A phenylalanine on a strand of our target faces both helices of a 63-residue minibinder, with other aromatic rings and several acidic side chains nearby. The target is a 4Fe-4S dicluster domain-containing protein from a Chloroflexota bacterium. Every structure here is computed, and every verdict on binding is a prediction drawn from a modelled interface, with nothing measured.

Here is the target: MLNSAEHAMAFFINDKCVGCTACETVCPVTAINGVKKEFYFIDPKICIDCGACGRACPYDAIFDTYGNTAEKVRRTEWARPVVQEEICSGCRYCVDICPFECLSMIDEDKPWISVASLTNPKTCVSCYLCEAACDKGAIVLRPPDNVAPPVAARFAKR

And here is the starting binder: QALQQLERAYEQDVKNLQETYQRMLKRAGKKSKKSRELILDNFKENMEYTRERFEEAVRKLQQ

Here is the predicted structure of the unmutated complex.
Amino acid sequence: MLNSAEHAMAFFINDKCVGCTACETVCPVTAINGVKKEFYFIDPKICIDCGACGRACPYDAIFDTYGNTAEKVRRTEWARPVVQEEICSGCRYCVDICPFECLSMIDEDKPWISVASLTNPKTCVSCYLCEAACDKGAIVLRPPDNVAPPVAARFAKR
Amino acid sequence: QALQQLERAYEQDVKNLQETYQRMLKRAGKKSKKSRELILDNFKENMEYTRERFEEAVRKLQQ
């Protein structure tokens, strides 16, 4: 806690990187670029510190905002948005902000109002943008029942 | 005391960046001029970002 509060770095790709592109494909804000088969970099001015790149990297090449090596997590264990339909107002902000089209509006049981639903979980990178966008607090990202929540920062900058 | 903690963290971040980029430049060698340029550009961006955030933290501490 003390050390993490004192560091000013964004998520950072170090010299273990081999240019495999895994981190680039999961970045929700297109902050990652580089040269395939050589190395990739994170633009610190664009990065939102969501941690997706660190969870995806198979070479332990990414430092988190605390200066620790981010640990790879199997994609099936990443947190996914859970929508509390009774709270959802149908505003569409979560659908609109998601860069991977994971959410859509549905109305199967409520023909007079649409609510958000995670209709394509495969494309979710666990970036927390949808949770942050929901003004009603209807969306919370949760890991699968048998996986402990990550302790690393998610939107630590904001 | 809190200022000393900020200064130590900043110095460690700078050292980590310098060492990482020195190793990346050595690995890239002479194979690709574009690769060396990208490494140096990213190093500059991260050094500037880190310094700016450190200076902001010091300013807030001294308010």
């Amino acid at each position: 806690m003390l050390n993490s509060a004192e560091h000013a770095m964004a998520f950072f790709i170090n010299d273990k990187c081999v240019g495999c592109t895994a981190c680039e494909t999961v970045c929700p804000v297109t902050a990652i670029n580089g040269v395939k088969k050589e190395f990739y970099f994170i633009d610190p001015k664009i990065c939102i510190d969501c941690g997706a790149c660190g969870r995806a990297c198979p070479y332990d090449a990414i430092f988190d905002t605390y200066g620790n090596t981010a640990e790879k997590v199997r994609r099936t264990e990443w947190a996914r948005p859970v929508v509390q339909e009774e709270i959802c107002s149908g505003c569409r902000y979560c659908v609109d902000i998601c860069p991977f089209e994971c959410l859509s509006m549905i109305d199967e049981d409520k023909p007079w109002i649409s609510v958000a639903s995670l209709t394509n979980p495969k494309t979710c990178v666990s970036c927390y943008l949808c949770e942050a966008a929901c003004d009603k607090g209807a969306i919370v990202l949760r890991p699968p029942d048998n996986v402990a929540p990550p302790v690393a920062a998610r939107f630590a900058k904001r | 005391q809190a200022l000393q903690q900020l200064e130590r963290a900043y110095e460690q971040d700078v050292k980590n960046l310098q060492e990482t980029y020195q190793r990346m430049l050595k690995r890239a060698g002479k194979k690709s001029k574009k690769s060396r340029e990208l490494i140096l550009d990213n190093f500059k961006e991260n050094m500037e970002y880190t310094r700016e955030r450190f200076e902001e933290a010091v300013r807030k501490l001294q308010q």

That phenylalanine is target Phe41. The binder's first helix runs from target Glu6 past Phe12 to Asp15. After a short loop, its second helix returns along target Phe39, Phe41 and Pro44. Each variant is made from the running best and compared with it.

## Variant 1: Ile39Leu

We begin on the second helix, where binder Ile39, resting against target Phe39 and Phe41, becomes leucine. The model finds binding about as likely as before. Leucine keeps only the contact with target Phe41, so this position seems to tolerate a change in branching. The starting design remains the running best.

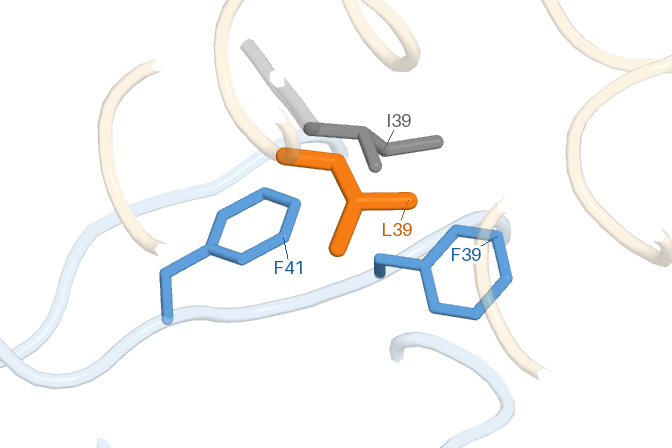
Ile39Leu is shown with the old side chain in gray, the new one in orange, and target Phe39 and Phe41 in blue. These views use one predicted model apiece and draw its polar contacts as dashes; the text follows the consensus of the predictions, so the two can differ.

## Variant 2: Gln5Glu

Binder Gln5, which only grazes target Glu6 from the first helix, becomes glutamate. In silico, performance is essentially unchanged. The glutamate finds no lasting partner, probably because it sits at the rim of the interface.

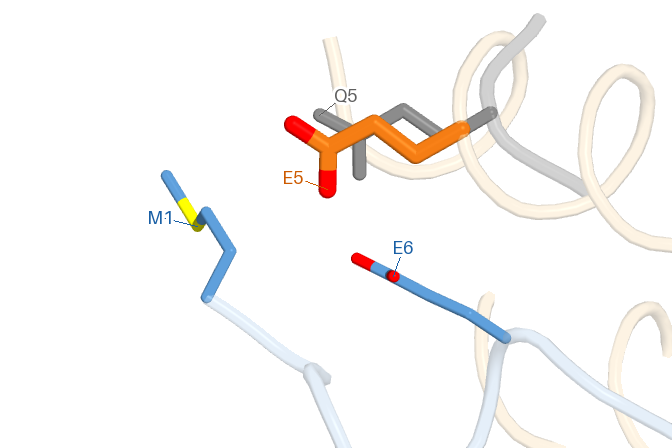
Gln5Glu appears beside target Met1 and Glu6.

## Variant 3: Ser35Tyr/Asn42Phe

Now two aromatic rings enter the second helix. Binder Ser35 hydrogen-bonds to target Glu38 and touches Phe39, while binder Asn42 lies against target Phe41 and hydrogen-bonds to the backbone of Ile42. This variant underperforms badly in silico, and the model cannot place it reliably. Phenylalanine cannot supply asparagine's side-chain hydrogen bond, a plausible cost, though either replacement could be responsible.

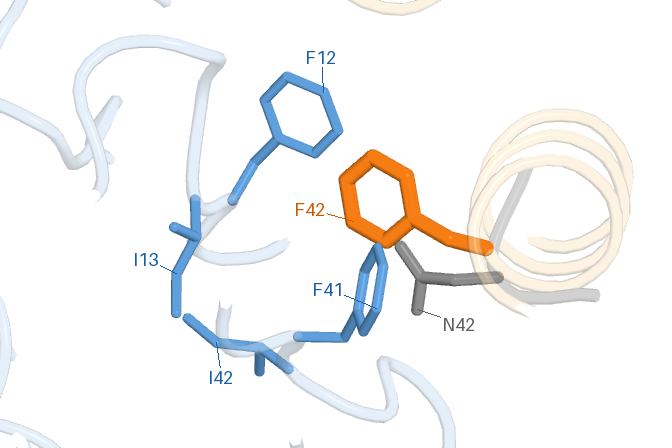
Asn42Phe is shown with target Phe12, Ile13, Phe41 and Ile42.

## Variant 4: Asn42Arg

Here binder Asn42, the partner of target Phe41 and the Ile42 backbone, changes alone, to arginine. By the model, the variant is less likely to bind. No dependable arrangement emerges, but we can infer that a short amide suits that backbone better than a long, charged side chain.

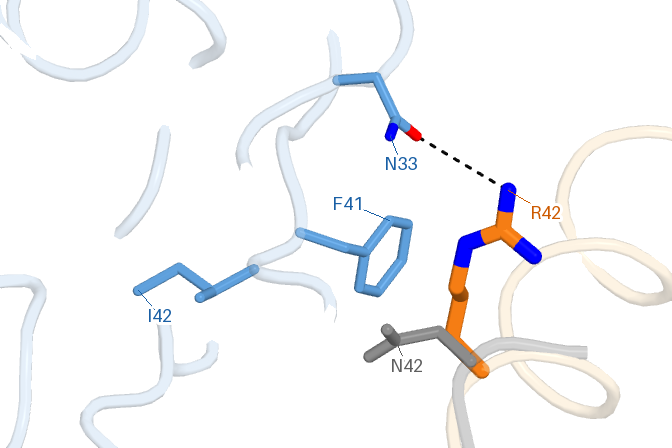
Asn42Arg appears with target Asn33, Phe41 and Ile42.

## Variant 5: Arg23His/Glu45Lys

These replacements alter charges. On the first helix, binder Arg23 forms a salt bridge with target Asp15; on the second, binder Glu45 sits near the similarly negative target Asp43. The pair performs on a par with the running best in silico. Histidine hydrogen-bonds to target Asp15, and lysine forms a salt bridge with Asp43. The lost and gained bridges may cancel, or neither may matter much.

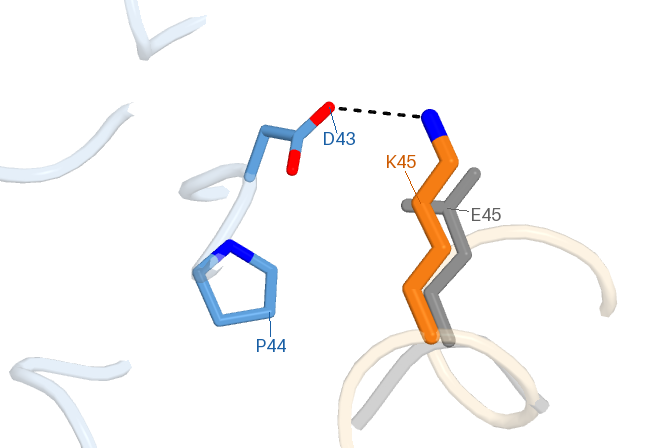
Glu45Lys is shown beside target Asp43 and Pro44.

## Variant 6: Ser35Glu/Ile39Val

Binder Ser35, which meets target Glu38 and Phe39, becomes an acid, and binder Ile39, against target Phe39 and Phe41, shrinks to valine. Predicted binding becomes less likely, and the binder's placement is uncertain. Repulsion from target Glu38 and thinner cover of the rings are both possible causes.

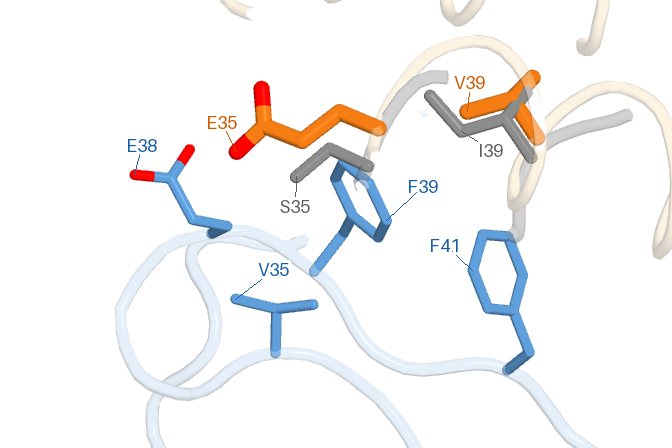
Ser35Glu/Ile39Val appears with target Val35, Glu38, Phe39 and Phe41.

## Variant 7: Asp13Glu/Asn42Arg

On the first helix, binder Asp13 hydrogen-bonds to target His7 and the Ala8 backbone, and touches Met9. It lengthens to glutamate, while arginine again replaces binder Asn42 beside target Phe41 and Ile42. The combination underperforms in silico, leaving no trustworthy structure to inspect. Since Asn42Arg alone also underperforms, we learn little about the glutamate.

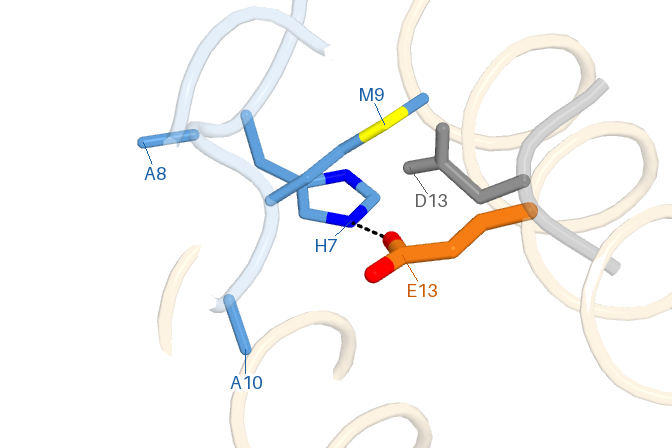
Asp13Glu is shown with target His7, Ala8, Met9 and Ala10.

## Variant 8: Ser35Phe

Binder Ser35, hydrogen-bonded to target Glu38 and touching Phe39, now becomes phenylalanine. The model sees no real difference in the likelihood of binding. The ring lies against target Val35 and Glu38, perhaps compensating for the lost hydrogen bond. Room for a ring here hints that Asn42Phe is the costlier part of variant 3.

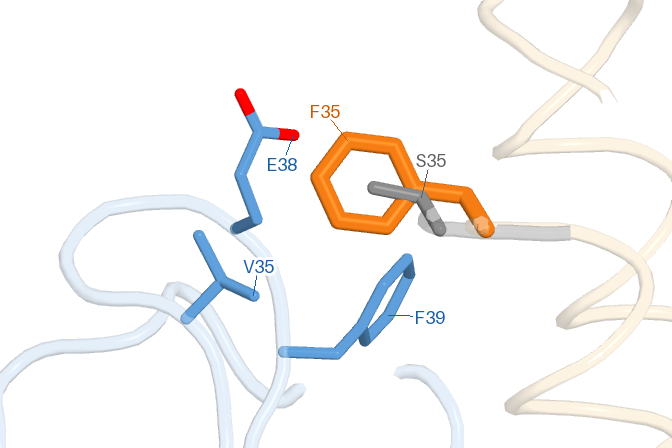
Ser35Phe appears beside target Val35, Glu38 and Phe39.

## Variant 9: Asn46Lys

Farther along the second helix, lysine replaces binder Asn46, which nestles against target Phe12 and Pro44. This variant is far less likely to bind, by the model. Its position on the target is unresolved, so we can only suggest that a positive charge sits poorly between those nonpolar neighbours.

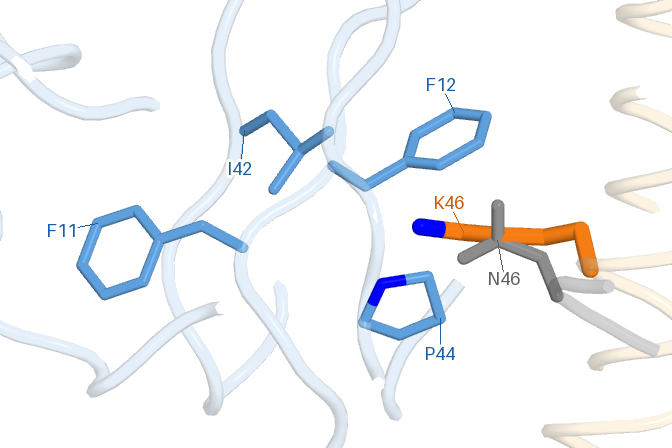
Asn46Lys is shown with target Phe11, Phe12, Ile42 and Pro44.

## Variant 10: Asn46Asp/Arg53Lys

Binder Asn46, by target Phe12 and Pro44, becomes aspartate, and binder Arg53, touching target Ala8 from the same helix, becomes lysine. In silico, the result is roughly a tie. Aspartate just brushes target Phe12, Ile42 and Pro44, and lysine skims His7 and Ala8. Binder Asp13 loses its hydrogen bonds to the target, while binder Tyr49 reaches target Met9. The modest changes in size may explain the tolerance.

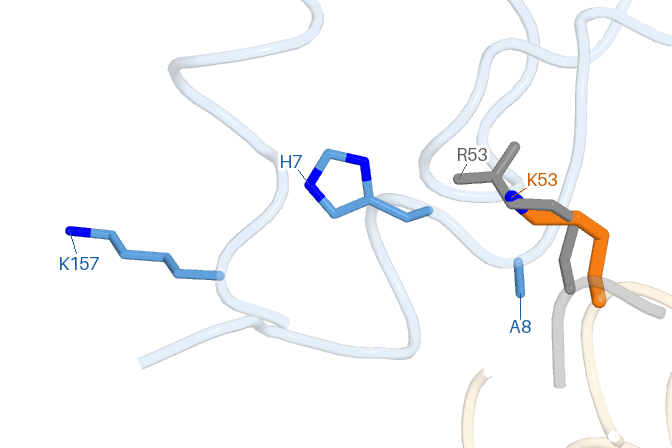
Arg53Lys appears with target His7, Ala8 and Lys157.

## Variant 11: Ser32Tyr

Still on the starting design, we come to the loop, where binder Ser32 has no stable contact with the target. It becomes tyrosine. The variant outperforms the running best by a wide margin in silico.

The ring settles against target Glu38, so it probably adds contact surface that serine is too short to provide. Other contacts rearrange: binder Asn16 reaches target Phe63 and binder Arg27 meets target Phe39, while binder Tyr21 leaves target Phe12. Ser32Tyr is carried forward.

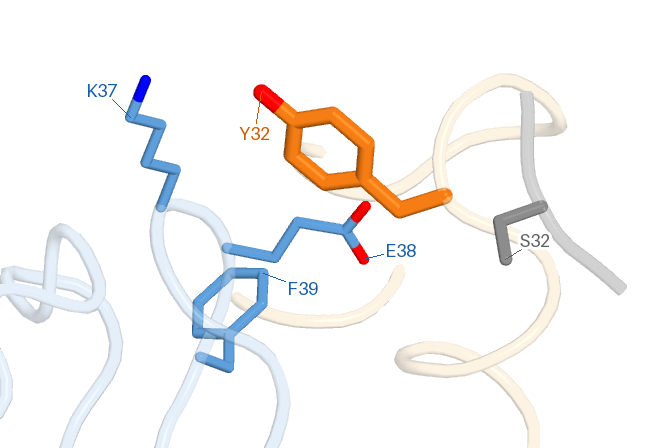
Ser32Tyr is shown beside target Lys37, Glu38 and Phe39.

## Variant 12: Ala28Phe

At the end of the first helix, binder Ala28, in glancing contact with target Phe39, becomes phenylalanine. The modelled likelihood of binding falls sharply, and no reliable placement is found. The ring may crowd the corner where binder Arg27 hydrogen-bonds to the target backbone. Light contact need not mean spare room.

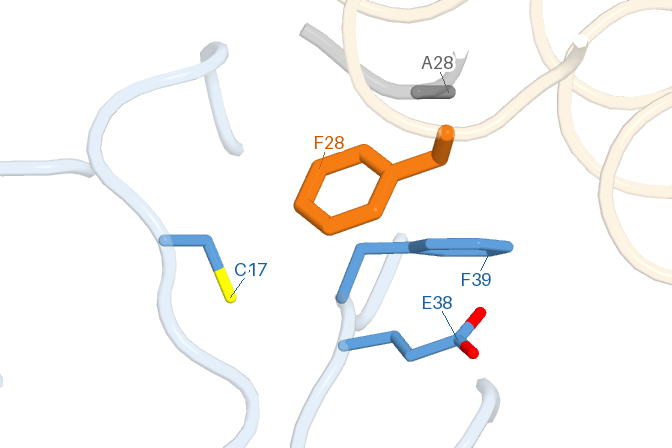
Ala28Phe appears with target Cys17, Glu38 and Phe39.

## Variant 13: Arg23Ala/Asn46Ile

Alanine replaces binder Arg23, the salt-bridge partner of target Asp15, and isoleucine replaces binder Asn46, which now rests only on target Pro44. Together they underperform heavily in silico. Both new residues touch the same partners, but the salt bridge is gone, without the hydrogen bond histidine offers in variant 5. That loss may matter, though we cannot separate it from the isoleucine's effect.

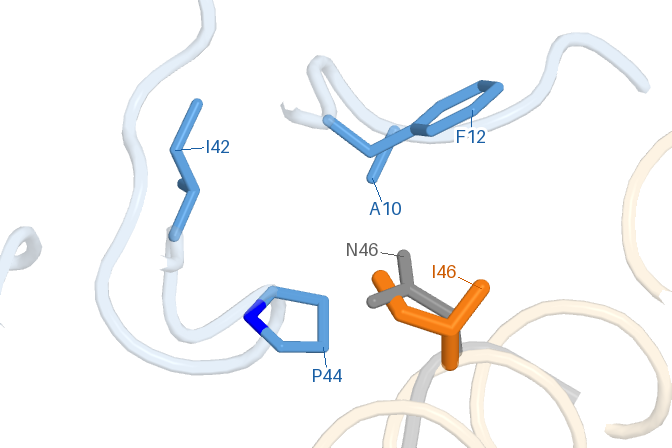
Asn46Ile is shown with target Ala10, Phe12, Ile42 and Pro44.

## Variant 14: Arg53Tyr

In the running best, binder Arg53 touches target Ala8 and lies near the positive target Arg154. With tyrosine in its place, the model rates binding far less likely. The ring contacts target His7 and Ala8. Despite gains elsewhere, binder Ala9 loses target Glu6 and His7, and binder Asn16 loses target Phe63, suggesting that the rigid ring disturbs the seating of the first helix.

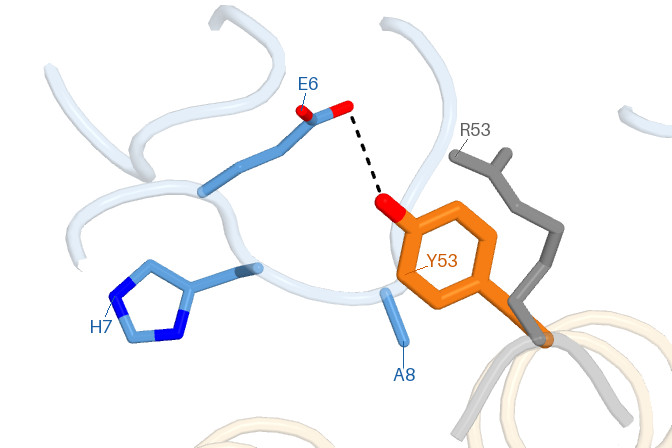
Arg53Tyr appears beside target Glu6, His7 and Ala8.

## Variant 15: Tyr32Arg/Asn46Trp

Binder Tyr32, against target Glu38, becomes arginine, and binder Asn46, against target Pro44, becomes tryptophan. This variant about matches the running best in silico, and is not kept.

Arginine keeps the contact with target Glu38 and adds a salt bridge. Tryptophan spreads over target Ala10, Phe11, Phe12 and Pro44 and hydrogen-bonds to the Ile42 backbone. However, the binder shifts: its Ala9 leaves target Glu6 and His7, and its Asp13 loses the hydrogen bond to that histidine. Gains and losses plausibly balance.

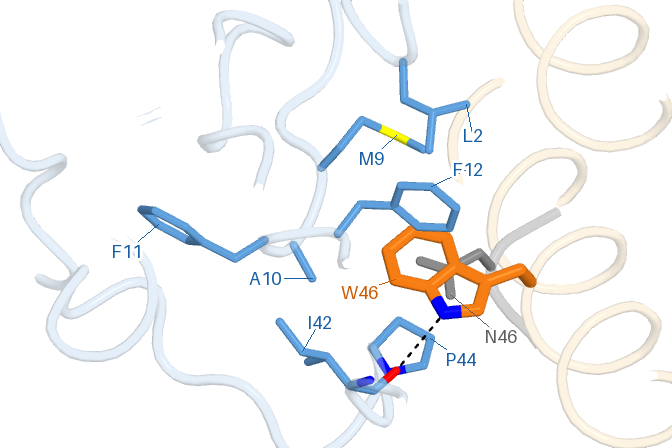
Asn46Trp is shown among target residues including Ala10, Phe11, Phe12, Ile42 and Pro44.

## Variant 16: Asn16Leu/Leu38Met

On the first helix, binder Asn16, touching target Phe63, becomes leucine. On the second, binder Leu38, touching target Phe41, becomes methionine. By the model, this variant is more likely to bind.

The new leucine fits against target Met9, Phe12, Phe63 and Gly67, a largely nonpolar patch that should suit it better than an amide. The flexible methionine keeps target Phe41 and extends to Asn33 and Gly34. Either or both could explain the gain, and both join the running best.

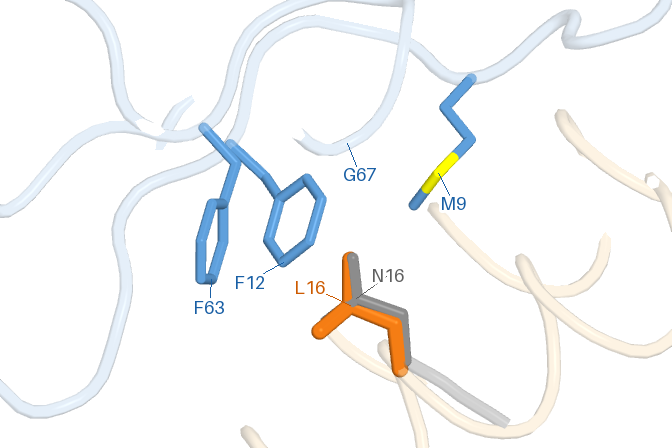
Asn16Leu appears with target Met9, Phe12, Phe63 and Gly67.

## Variant 17: Glu45Leu

Leucine replaces binder Glu45, which touches target Pro44 and lies near the negative Asp43. Performance stays about level in silico, so the glutamate remains. Leucine keeps the proline contact and removes the pairing of like charges, which suggests that this repulsion costs little.

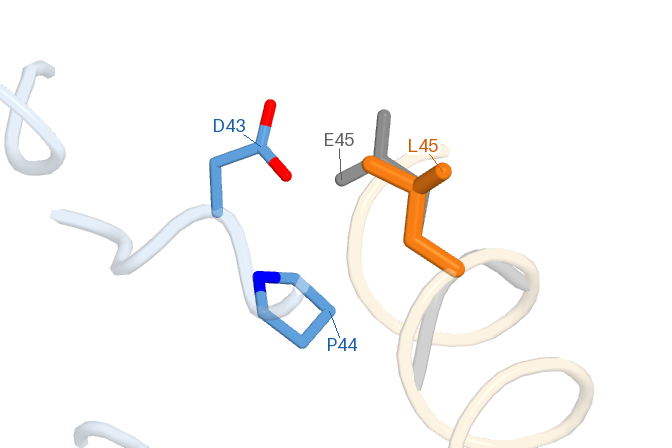
Glu45Leu is shown beside target Asp43 and Pro44.

## The design and its target

The overall best is Asn16Leu/Ser32Tyr/Leu38Met, which far outperforms the starting design in silico and has a confidently predicted interface.

Here is its sequence: QALQQLERAYEQDVKLLQETYQRMLKRAGKKYKKSREMILDNFKENMEYTRERFEEAVRKLQQ

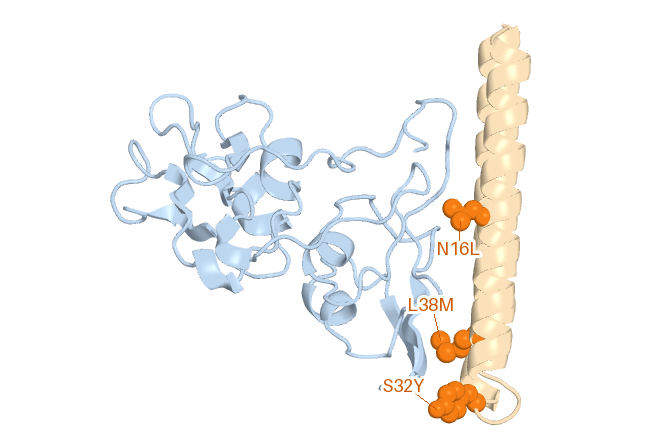
The whole complex shows the target in pale blue and the binder in pale orange, with the Asn16Leu/Ser32Tyr/Leu38Met side chains as orange spheres.

So what does this target want? The predictions favor a nonpolar middle, with binder Leu16, Leu17 and Tyr21 around target Phe12, and binder Met24, Met38 and Ile39 around target Phe41. In the binder's loop, they favor a side chain at position 32 large enough to reach target Glu38. Tyrosine has the clearest support, while arginine holds level as part of a pair.

They also favor keeping the polar contacts around that middle, particularly binder Asn42 with its short reach to the target backbone, and probably a hydrogen-bond donor at binder position 23 for target Asp15. Binder Arg27 also bonds to the target backbone, though no variant tests it.

The predictions are largely indifferent to the replacements tried at binder positions 5 and 45. They argue against arginine at binder position 42, lysine at 46, and an aromatic ring at 28 or 53, where they favor the original small alanine and flexible arginine.